Reading a nanobody interface one variant at a time

The target is a DUF2007 domain-containing protein from Eubacteriales, and the binder is a nanobody: a single antibody domain that reaches its target mostly through three loops, CDR1, CDR2 and CDR3. Residues are numbered straight along each chain as shown.

Target sequence: MTQYCNRCCLPFDGECCPVCGRKNAKQIGPNDLCFLTEKEQLWSGMLADVLNQQKIPFVQKNVFGAGMAMKIGLMNERIRFYVFYGHLAEAKMIVDELFSPLSEE

Starting nanobody: QVQLVESGGGLVRPGGSLRLSCAASGSTSVLVEMGWYRQAPGKQRELVARINFIGETEYADSVKGRFTISRDNAKNAVYLQMNSLKPEDTAVYYCNARLLGNPGQQYWGQGTQVTVSS

Here is the predicted structure of the unmutated complex.
């Protein structure tokens, strides 16, 4: 059965969360909020627009990062996206399709 | 169902410029990749330029430096700015798109004629 770590917002299989090591995870339900992806601020607006268009509810959270990202020079802001587990598979497919590089064919 | 409609083709002298436009109808579609292909009489259809959702581009070697592809996500449109046109650019130009959720399916426009002649 797929478990849920509420500290890491992750579904996992097995006895312990692979990120934090907690053993007393609950069985995952469709309304458990799951980490989807983390994007630089440049891409986060585009992803949010697509998730809204596809009618997938999501939560955004700002996370301060290290280093330079979008030529701002001083601050690197990254946005974490979370979706309910019931939407996670669909949302992952959307992210994969949107951010896949051009093929070299 | 999405429909792609090209415009901007025509007759131009060598060295001239044209701008092709392609708009997608079917208002809720997310275009993951868009592009322009061309087919001259007696030749196979060939890639001219393509652009993905994040703005990465690819150009055929024969058009690099002369053509520029761009997209407008708000209008679901893709453009091809063609500068320094040569007679060898004469072809029917087709818009192409791949939609979110349809990974193996490509959509094609009806084509617009570009003729470069003295």
């Amino acid at each position: 059965m797929t478990q849920y770590c509420n500290r890491c917002c992750l579904p996992f299989d097995g006895e312990c969360c692979p990120v934090c090591g907690r053993k007393n995870a609950k069985q995952i339900g469709p309304n458990d909020l799951c980490f989807l992806t983390e994007k630089e601020q440049l891409w986060s607006g585009m992803l949010a627009d697509v998730l809204n268009q596809q009618k997938i509810p999501f939560v955004q959270k700002n996370v301060f990062g290290a280093g330079m990202a979008m030529k701002i020079g001083l601050m690197n802001e990254r946005i974490r996206f979370y979706v309910f587990y019931g939407h996670l598979a669909e949302a992952k497919m959307i992210v994969d399709e949107l951010f896949s590089p051009l093929s070299e064919e | 169902q999405v429909q792609l409609v090209e415009s901007g083709g025509g007759l131009v002298r060598p060295g001239g410029s044209l701008r092709l436009s392609c708009a997608a109808s079917g208002s809720t579609s997310v275009l993951v990749e868009m592009g322009w292909y061309r087919q001259a009489p007696g030749k196979q259809r060939e890639l001219v330029a393509r652009i993905n959702f994040i703005g990465e581009t690819e150009y055929a070697d024969s058009v690099k430096g002369r053509f520029t592809i761009s997209r407008d996500n708000a209008k679901n449109a893709v453009y091809l700015q063609m500068n320094s046109l040569k007679p060898e650019d004469t072809a029917v130009y087709y818009c192409n798109a791949r939609l979110l959720g349809n990974p193996g399916q490509q959509y094609w426009g009806q084509g617009t004629q570009v003729t470069v002649s003295s």

Every structure and every verdict below comes from computer prediction; nothing here was measured at the bench.

In the starting model, the nanobody sat on helical parts of the target and the loop after them. CDR2 did much of the work. Its Phe53 lay against the target's Met46, Val50 and Leu98, and its Ile54 against Trp43 and Phe99. Arg50, Asn52 and Glu56 hydrogen-bonded around the target's Ser100, Leu102 and Ser103. From CDR3, Leu100 nestled among Gln54, Ile94 and Glu97, while the backbone of Gly101 hydrogen-bonded to Glu97. CDR1 added Val30 against Val50 and Glu33 against Leu102.

Each variant below was built on the parent sequence, meaning the best design so far. Mutations made together were judged together.

1. The first variant carried F53L + L100N + G101K, one mutation in CDR2 and two in CDR3. It was far inferior to the parent sequence by the score, so the start remained the parent. Phe53 and Leu100 had both made greasy contacts, and Gly101 had offered its backbone to the target's Glu97. The variant's binding position could not be modelled with confidence, so its new contacts are unknown. Polar asparagine probably suited Leu100's greasy surroundings poorly, but the three effects can't be separated.

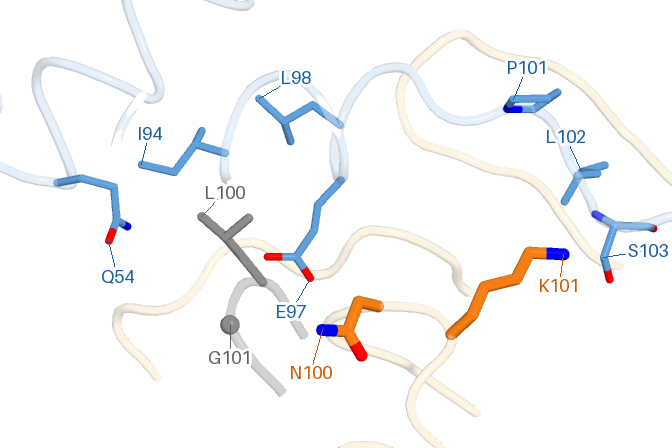
L100N and G101K (new side chains orange, old ones gray) laid onto the earlier pose, with target residues including Gln54, Ile94 and Glu97 in blue. Here and below, any dashes link polar atoms that lie close in one sampled model; the discussion ignores those that don't recur across predictions.

2. Next came R98D + L100F + P103A, all in CDR3. Together they were predicted to be very harmful, and the parent sequence was kept. Arg98 and Pro103 had only brushed the target's Glu97, whereas Leu100 was well packed. Again no reliable placement emerged. One likely problem is charge: R98D puts a negative side chain near the negative Glu97.

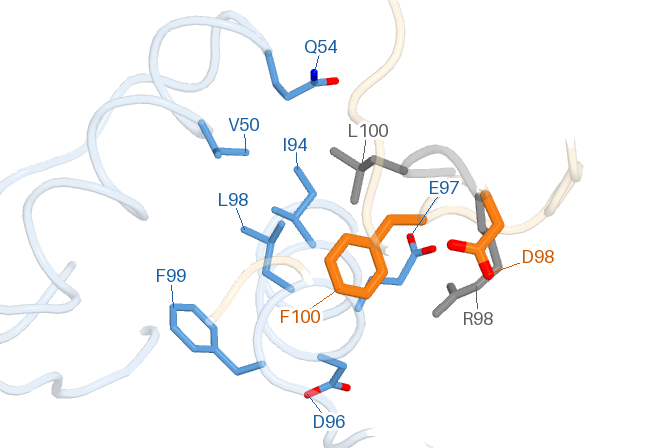
R98D and L100F laid onto the earlier pose, near the target's Gln54, Ile94, Glu97 and Leu98.

3. This variant paired E33T in CDR1 with I54P in CDR2. By the score it was plainly superior, and both mutations were carried forward. Glu33 had leaned on the target's Leu102; Thr33 instead touched and hydrogen-bonded to Glu105. Pro54 kept Ile54's contacts with Trp43 and Phe99. Nearby, Val32 gained contacts with Glu97 and Leu98, and Arg50 moved its hydrogen bonding from Ser103 to the backbone of Leu102. Removing a negative charge near Glu105 may have helped, though I54P shares the credit.

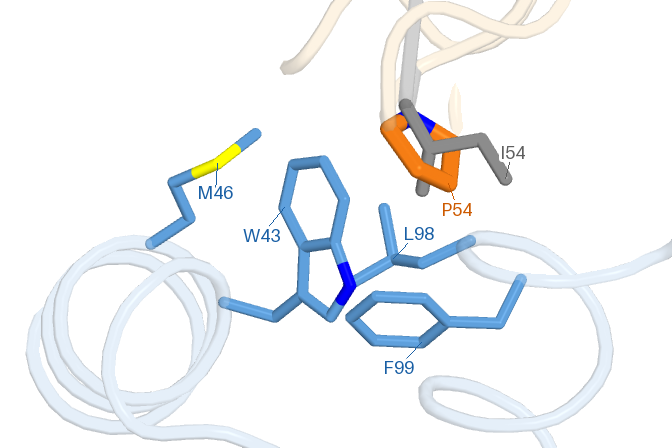
I54P beside the target's Trp43, Met46, Leu98 and Phe99.

4. P54E + L100G + G101S then altered CDR2 and the tip of CDR3. The combination was predicted to be strongly harmful and was dropped. In the parent sequence, Pro54 touched Trp43 and Phe99, and Leu100 now reached the target's Leu98 as well as Gln54, Ile94 and Glu97. The variant had no dependable pose to compare. Glycine has no side chain with which to replace leucine's packing, and a charged glutamate would sit awkwardly beside two aromatic rings; either could have contributed.

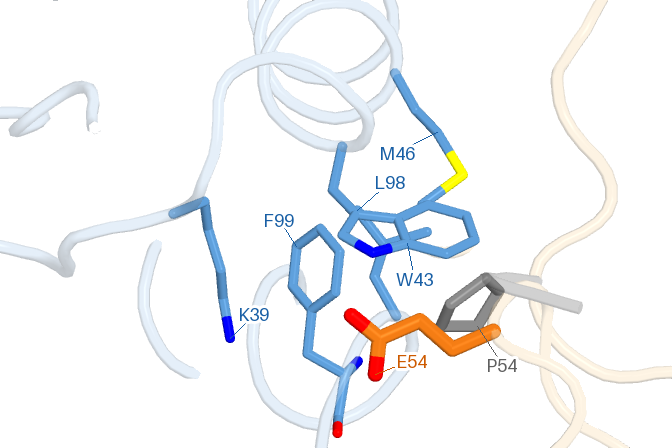
P54E beside the target's Lys39, Trp43, Met46, Leu98 and Phe99.

5. T28G + S29I in CDR1 were joined by N102Q in CDR3. This variant was plainly superior by the score and became the new parent sequence. The contacts don't explain why. Thr28's backbone hydrogen bond to the target's Gln53 disappeared, Ile29 still only grazed that residue, and Gln102 merely came near Glu97. A salt bridge between Arg50 and Glu105 was lost too.

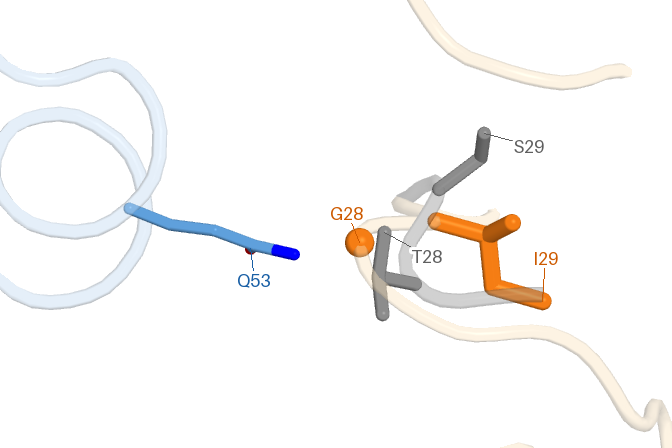
T28G and S29I beside the target's Gln53.

6. Three CDR2 positions changed at once in R50Y + N52D + E56L. The result was far inferior by the score, and the parent sequence stood. All three residues had touched the target's Leu102, with Arg50 and Glu56 hydrogen-bonding to its backbone and Asn52 to that of Ser100. No confident pose replaced that arrangement. Leucine cannot make glutamate's side-chain hydrogen bond, which may be part of the loss.

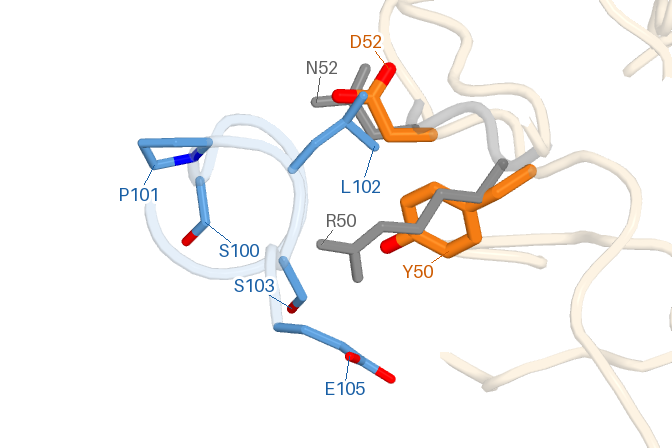
R50Y and N52D beside the target's Ser100, Pro101, Leu102, Ser103 and Glu105.

7. L31P in CDR1 was combined with G101K and Q106H in CDR3. The set was predicted to be plainly helpful and was carried forward. Positions 31 and 106 had no steady contact with the target before or after. Lys101 kept the backbone hydrogen bond to Glu97 and added a salt bridge to Glu90, a hydrogen bond to Gln54 and packing against Ile94. A positive side chain suits this acidic patch, making G101K the likeliest contributor, although it was not tested alone.

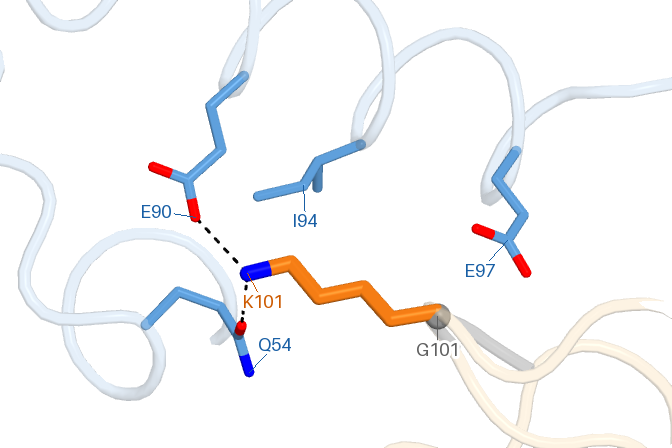
G101K beside the target's Gln54, Glu90, Ile94 and Glu97.

8. I29H + R98Y + Q102G touched CDR1 and CDR3. This variant proved far inferior by the score, leaving the parent sequence in place. There, Ile29's backbone hydrogen-bonded to Gln53, Arg98 formed salt bridges with the target's Glu97 and Glu105, and Gln102 made only marginal contact. The new complex could not be placed reliably. Tyrosine lacks arginine's positive charge, a plausible cost beside two glutamates.

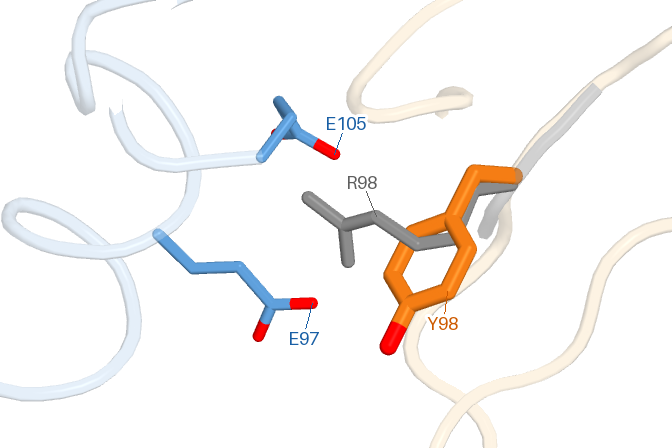
R98Y laid onto the earlier pose, beside the target's Glu97 and Glu105.

9. T33E + P54I brought back two starting residues, alongside F53Y. The trio was predicted to be plainly harmful, so none was kept. Glu33 returned to Leu102 and lost the hydrogen bond to Glu105. Tyr53 held on to Met46, Val50 and Leu98 but not Phe99, while Ile54 matched proline's contacts. Arg98 also lost its salt bridge with Glu97. A negative residue near Glu105 again looks unfavorable.

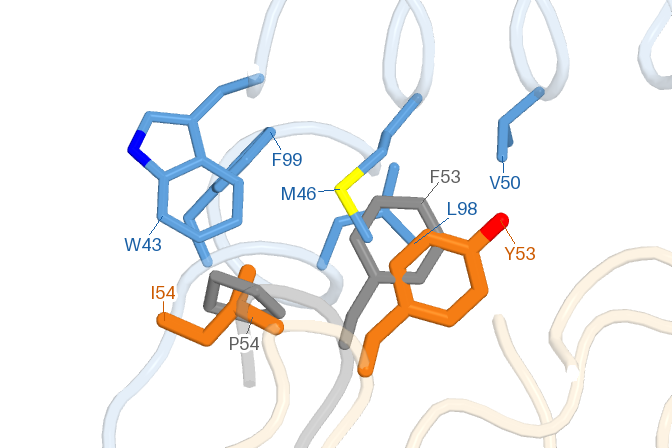
F53Y and P54I beside the target's Trp43, Met46, Val50, Leu98 and Phe99.

10. G28W + R50W + E56M placed bulkier or greasier side chains in CDR1 and CDR2. By the score the variant was far inferior, and the parent sequence remained. Trp28 gained packing on Gln53 and Lys55, and Trp50 covered Leu102 and Glu105. Yet the hydrogen bonds from Arg50 and Glu56 to Leu102's backbone were gone. Extra aromatic surface probably could not make up for that lost polar contact.

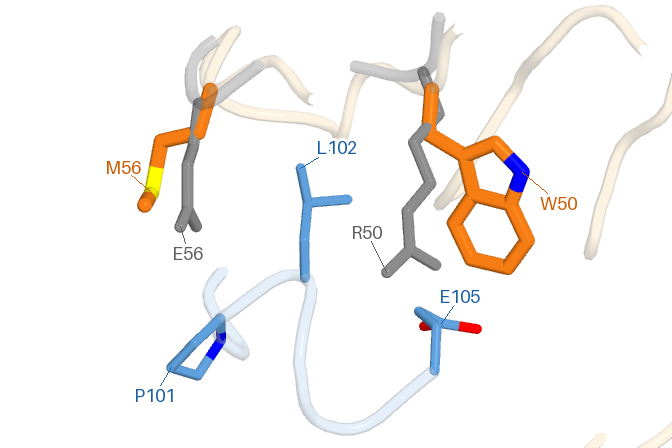
R50W and E56M beside the target's Pro101, Leu102 and Glu105.

11. P54A + L99P + K101G followed. It was inferior by a plain margin, and the parent sequence did not change. Ala54 kept Trp43 but lost Phe99, and position 99 still only skimmed Glu97. Gly101 retained its backbone hydrogen bond to Glu97, but everything the lysine side chain had reached was lost, including the salt bridge to Glu90. That loss of charge pairing is a reasonable suspect.

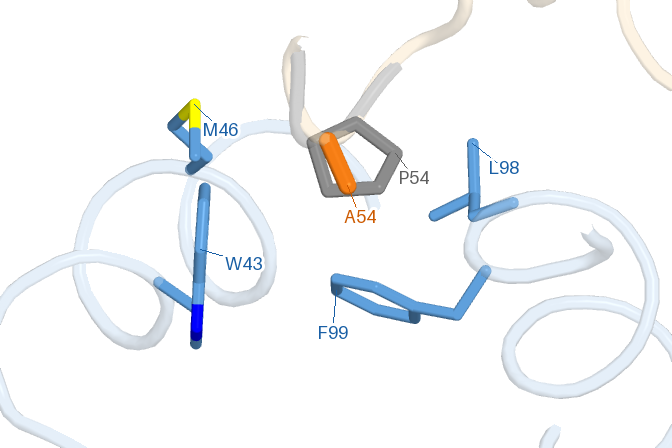
P54A beside the target's Trp43, Met46, Leu98 and Phe99.

12. A pair, V32K + R50V, exchanged a greasy residue for a charged one in CDR1 and did the reverse in CDR2. It was predicted to be plainly harmful and was set aside. Lys32 hardly met Glu97 and Leu98, which Val32 had packed against. Val50 still touched Leu102 but lost the hydrogen bond to its backbone, as valine's side chain cannot form one. Arg98's salt bridge with Glu97 vanished as well.

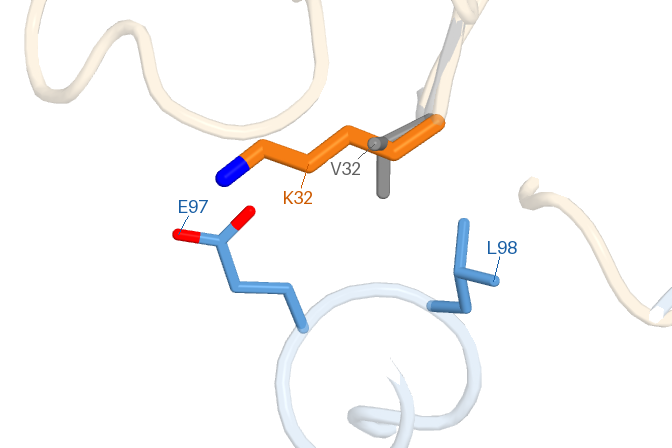
V32K beside the target's Glu97 and Leu98.

13. T33M + R50H + N52G changed three neighboring contacts. The variant was far inferior by the score, and the parent sequence was retained. All three new residues only grazed Leu102, and the hydrogen bonds to Glu105, Leu102 and Ser100 were lost. Arg98 and His106 found new polar partners in Glu104, evidently without rescuing the prediction. Methionine and glycine lack side chains suited to the lost hydrogen bonds, which probably mattered.

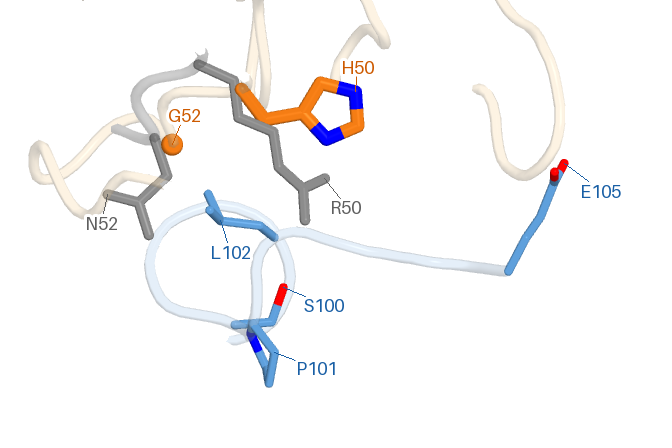
R50H and N52G beside the target's Ser100, Pro101, Leu102 and Glu105.

14. R50Y appeared again, this time with L100Y. The pair was predicted to be severely harmful, and neither mutation was carried forward. Arg50 had held Leu102, and Leu100 had filled the space among Gln54, Ile94, Glu97 and Leu98. No trustworthy pose showed what the tyrosines did instead. At position 100, the larger, more polar ring may simply have fitted badly.

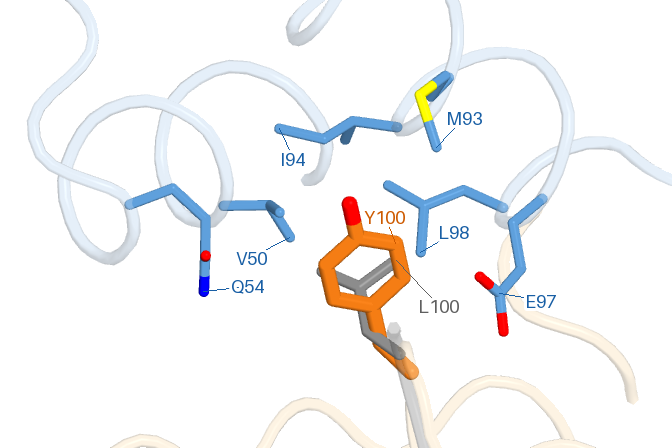
L100Y beside the target's Val50, Gln54, Met93, Ile94, Glu97 and Leu98.

15. F53W + P54A + L99Y came next. Taken together they were predicted to be harmless, scoring about level with the parent sequence, which was kept. Trp53 preserved all of Phe53's contacts and added Trp43 and Leu47. Ala54 still met Trp43 and Phe99, and Tyr99 barely reached Glu97. Val32 lost Leu98. A large aromatic residue at 53 seems tolerable, but the added contact brought no predicted gain.

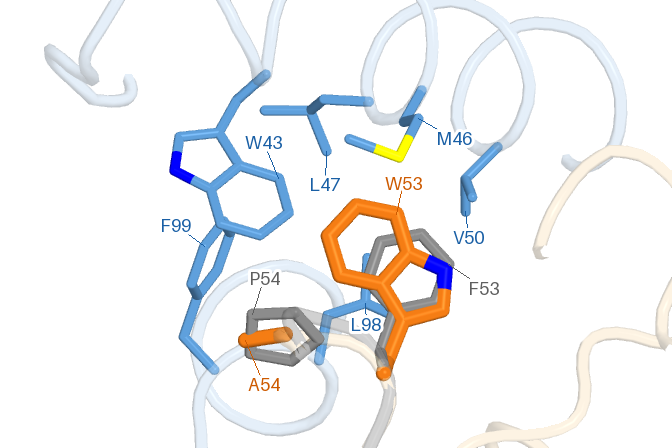
F53W and P54A beside the target's Trp43, Met46, Leu47, Val50, Leu98 and Phe99.

16. With E56Y + R98L, one charged residue was removed from each of CDR2 and CDR3. The variant was plainly inferior by the score and was not adopted. Tyr56 turned to Trp43 and gave up Leu102, while Leu98 of the binder lost both salt bridges. Arg50 picked up one with Glu105. Uncharged leucine cannot pair with the target's glutamates, a likely part of the penalty.

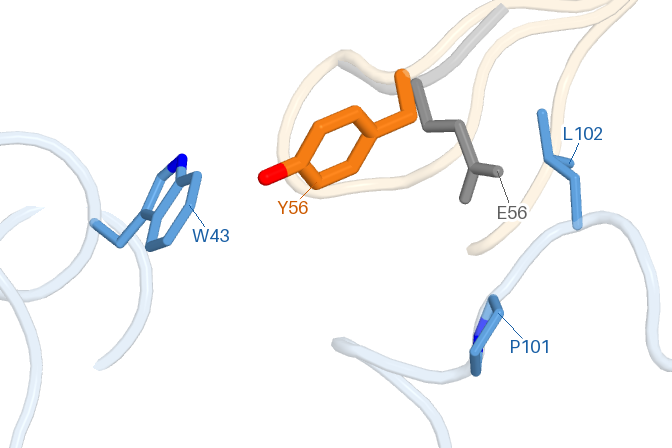
E56Y beside the target's Trp43, Pro101 and Leu102.

17. L100Q + K101M altered adjacent CDR3 residues. They were predicted to be very harmful together, so the parent sequence held. Gln100 still touched Ile94 and Leu98 and hydrogen-bonded to Glu97, but lost Gln54. Met101 kept the backbone hydrogen bond and met Met93, without the links to Glu90 and Gln54. Methionine's lack of charge offers a partial explanation.

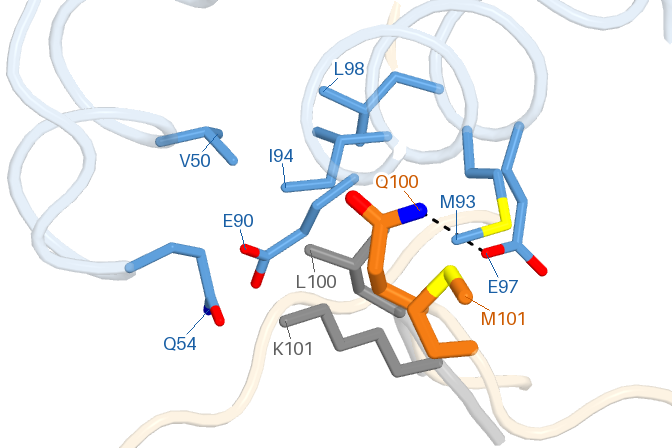
L100Q and K101M beside the target's Gln54, Glu90, Met93, Ile94, Glu97 and Leu98.

18. T33Y + L100R put a larger residue in CDR1 and a charged one in CDR3. The variant was far inferior by the score, and the parent sequence was kept. Arg100 formed salt bridges with Glu90 and Glu97 but kept only Ile94 of the packing partners. Tyr33 swapped Glu105 for Pro101's backbone and Leu102. New charge pairing apparently did not compensate for the lost greasy packing.

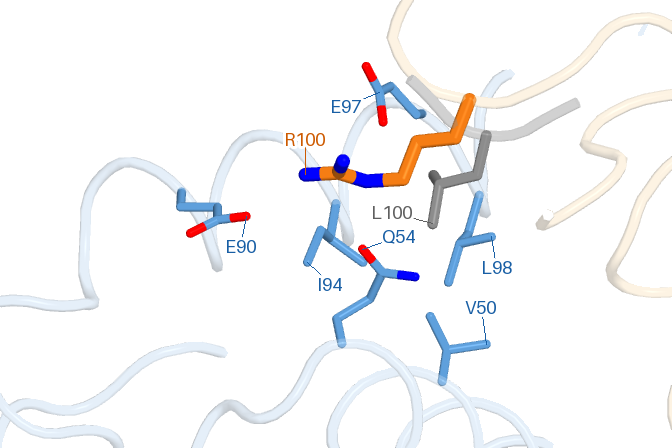
L100R beside the target's Val50, Gln54, Glu90, Ile94, Glu97 and Leu98.

The overall best was therefore the variant from paragraph 7, which combined T28G + S29I + L31P + E33T + I54P + G101K + N102Q + Q106H. It was far superior to the starting design by the score, with a confidently predicted interface.

Final nanobody: QVQLVESGGGLVRPGGSLRLSCAASGSGIVPVTMGWYRQAPGKQRELVARINFPGETEYADSVKGRFTISRDNAKNAVYLQMNSLKPEDTAVYYCNARLLKQPGQHYWGQGTQVTVSS

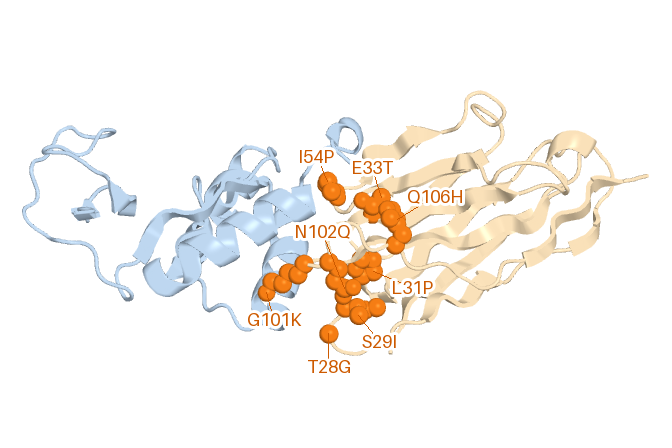
The whole final complex, with the target pale blue, the binder pale orange and the changed side chains shown as orange spheres.

What does this target want from a binder? The predictions favor a greasy center with charge-matched edges. At binder position 53, a large aromatic residue suits the target's Met46, Val50 and Leu98: phenylalanine served best, and tryptophan was tolerated in company. At 100, leucine was never bettered. Polar, charged, aromatic and side-chain-free replacements all appeared in losing combinations, so both greasiness and fit seem to matter. Proline at 54 works beside Trp43 and Phe99, though alanine was tolerated once.

Around the target's Leu102, the predictions favor keeping Arg50, Asn52 and Glu56, whose side chains hydrogen-bond to the target's backbone. Every replacement tried there came in a losing set. Near the acidic Glu90, Glu97 and Glu105, they favor positive Arg98 and Lys101, with small, polar Thr33 preferred to glutamate. Val32 also looks worth keeping.

What to avoid is negative charge facing those glutamates, and trading the central packing for new salt bridges. Since mutations always arrived in groups, these are leanings rather than proven single effects; the gain from T28G + S29I + N102Q, in particular, remains unexplained.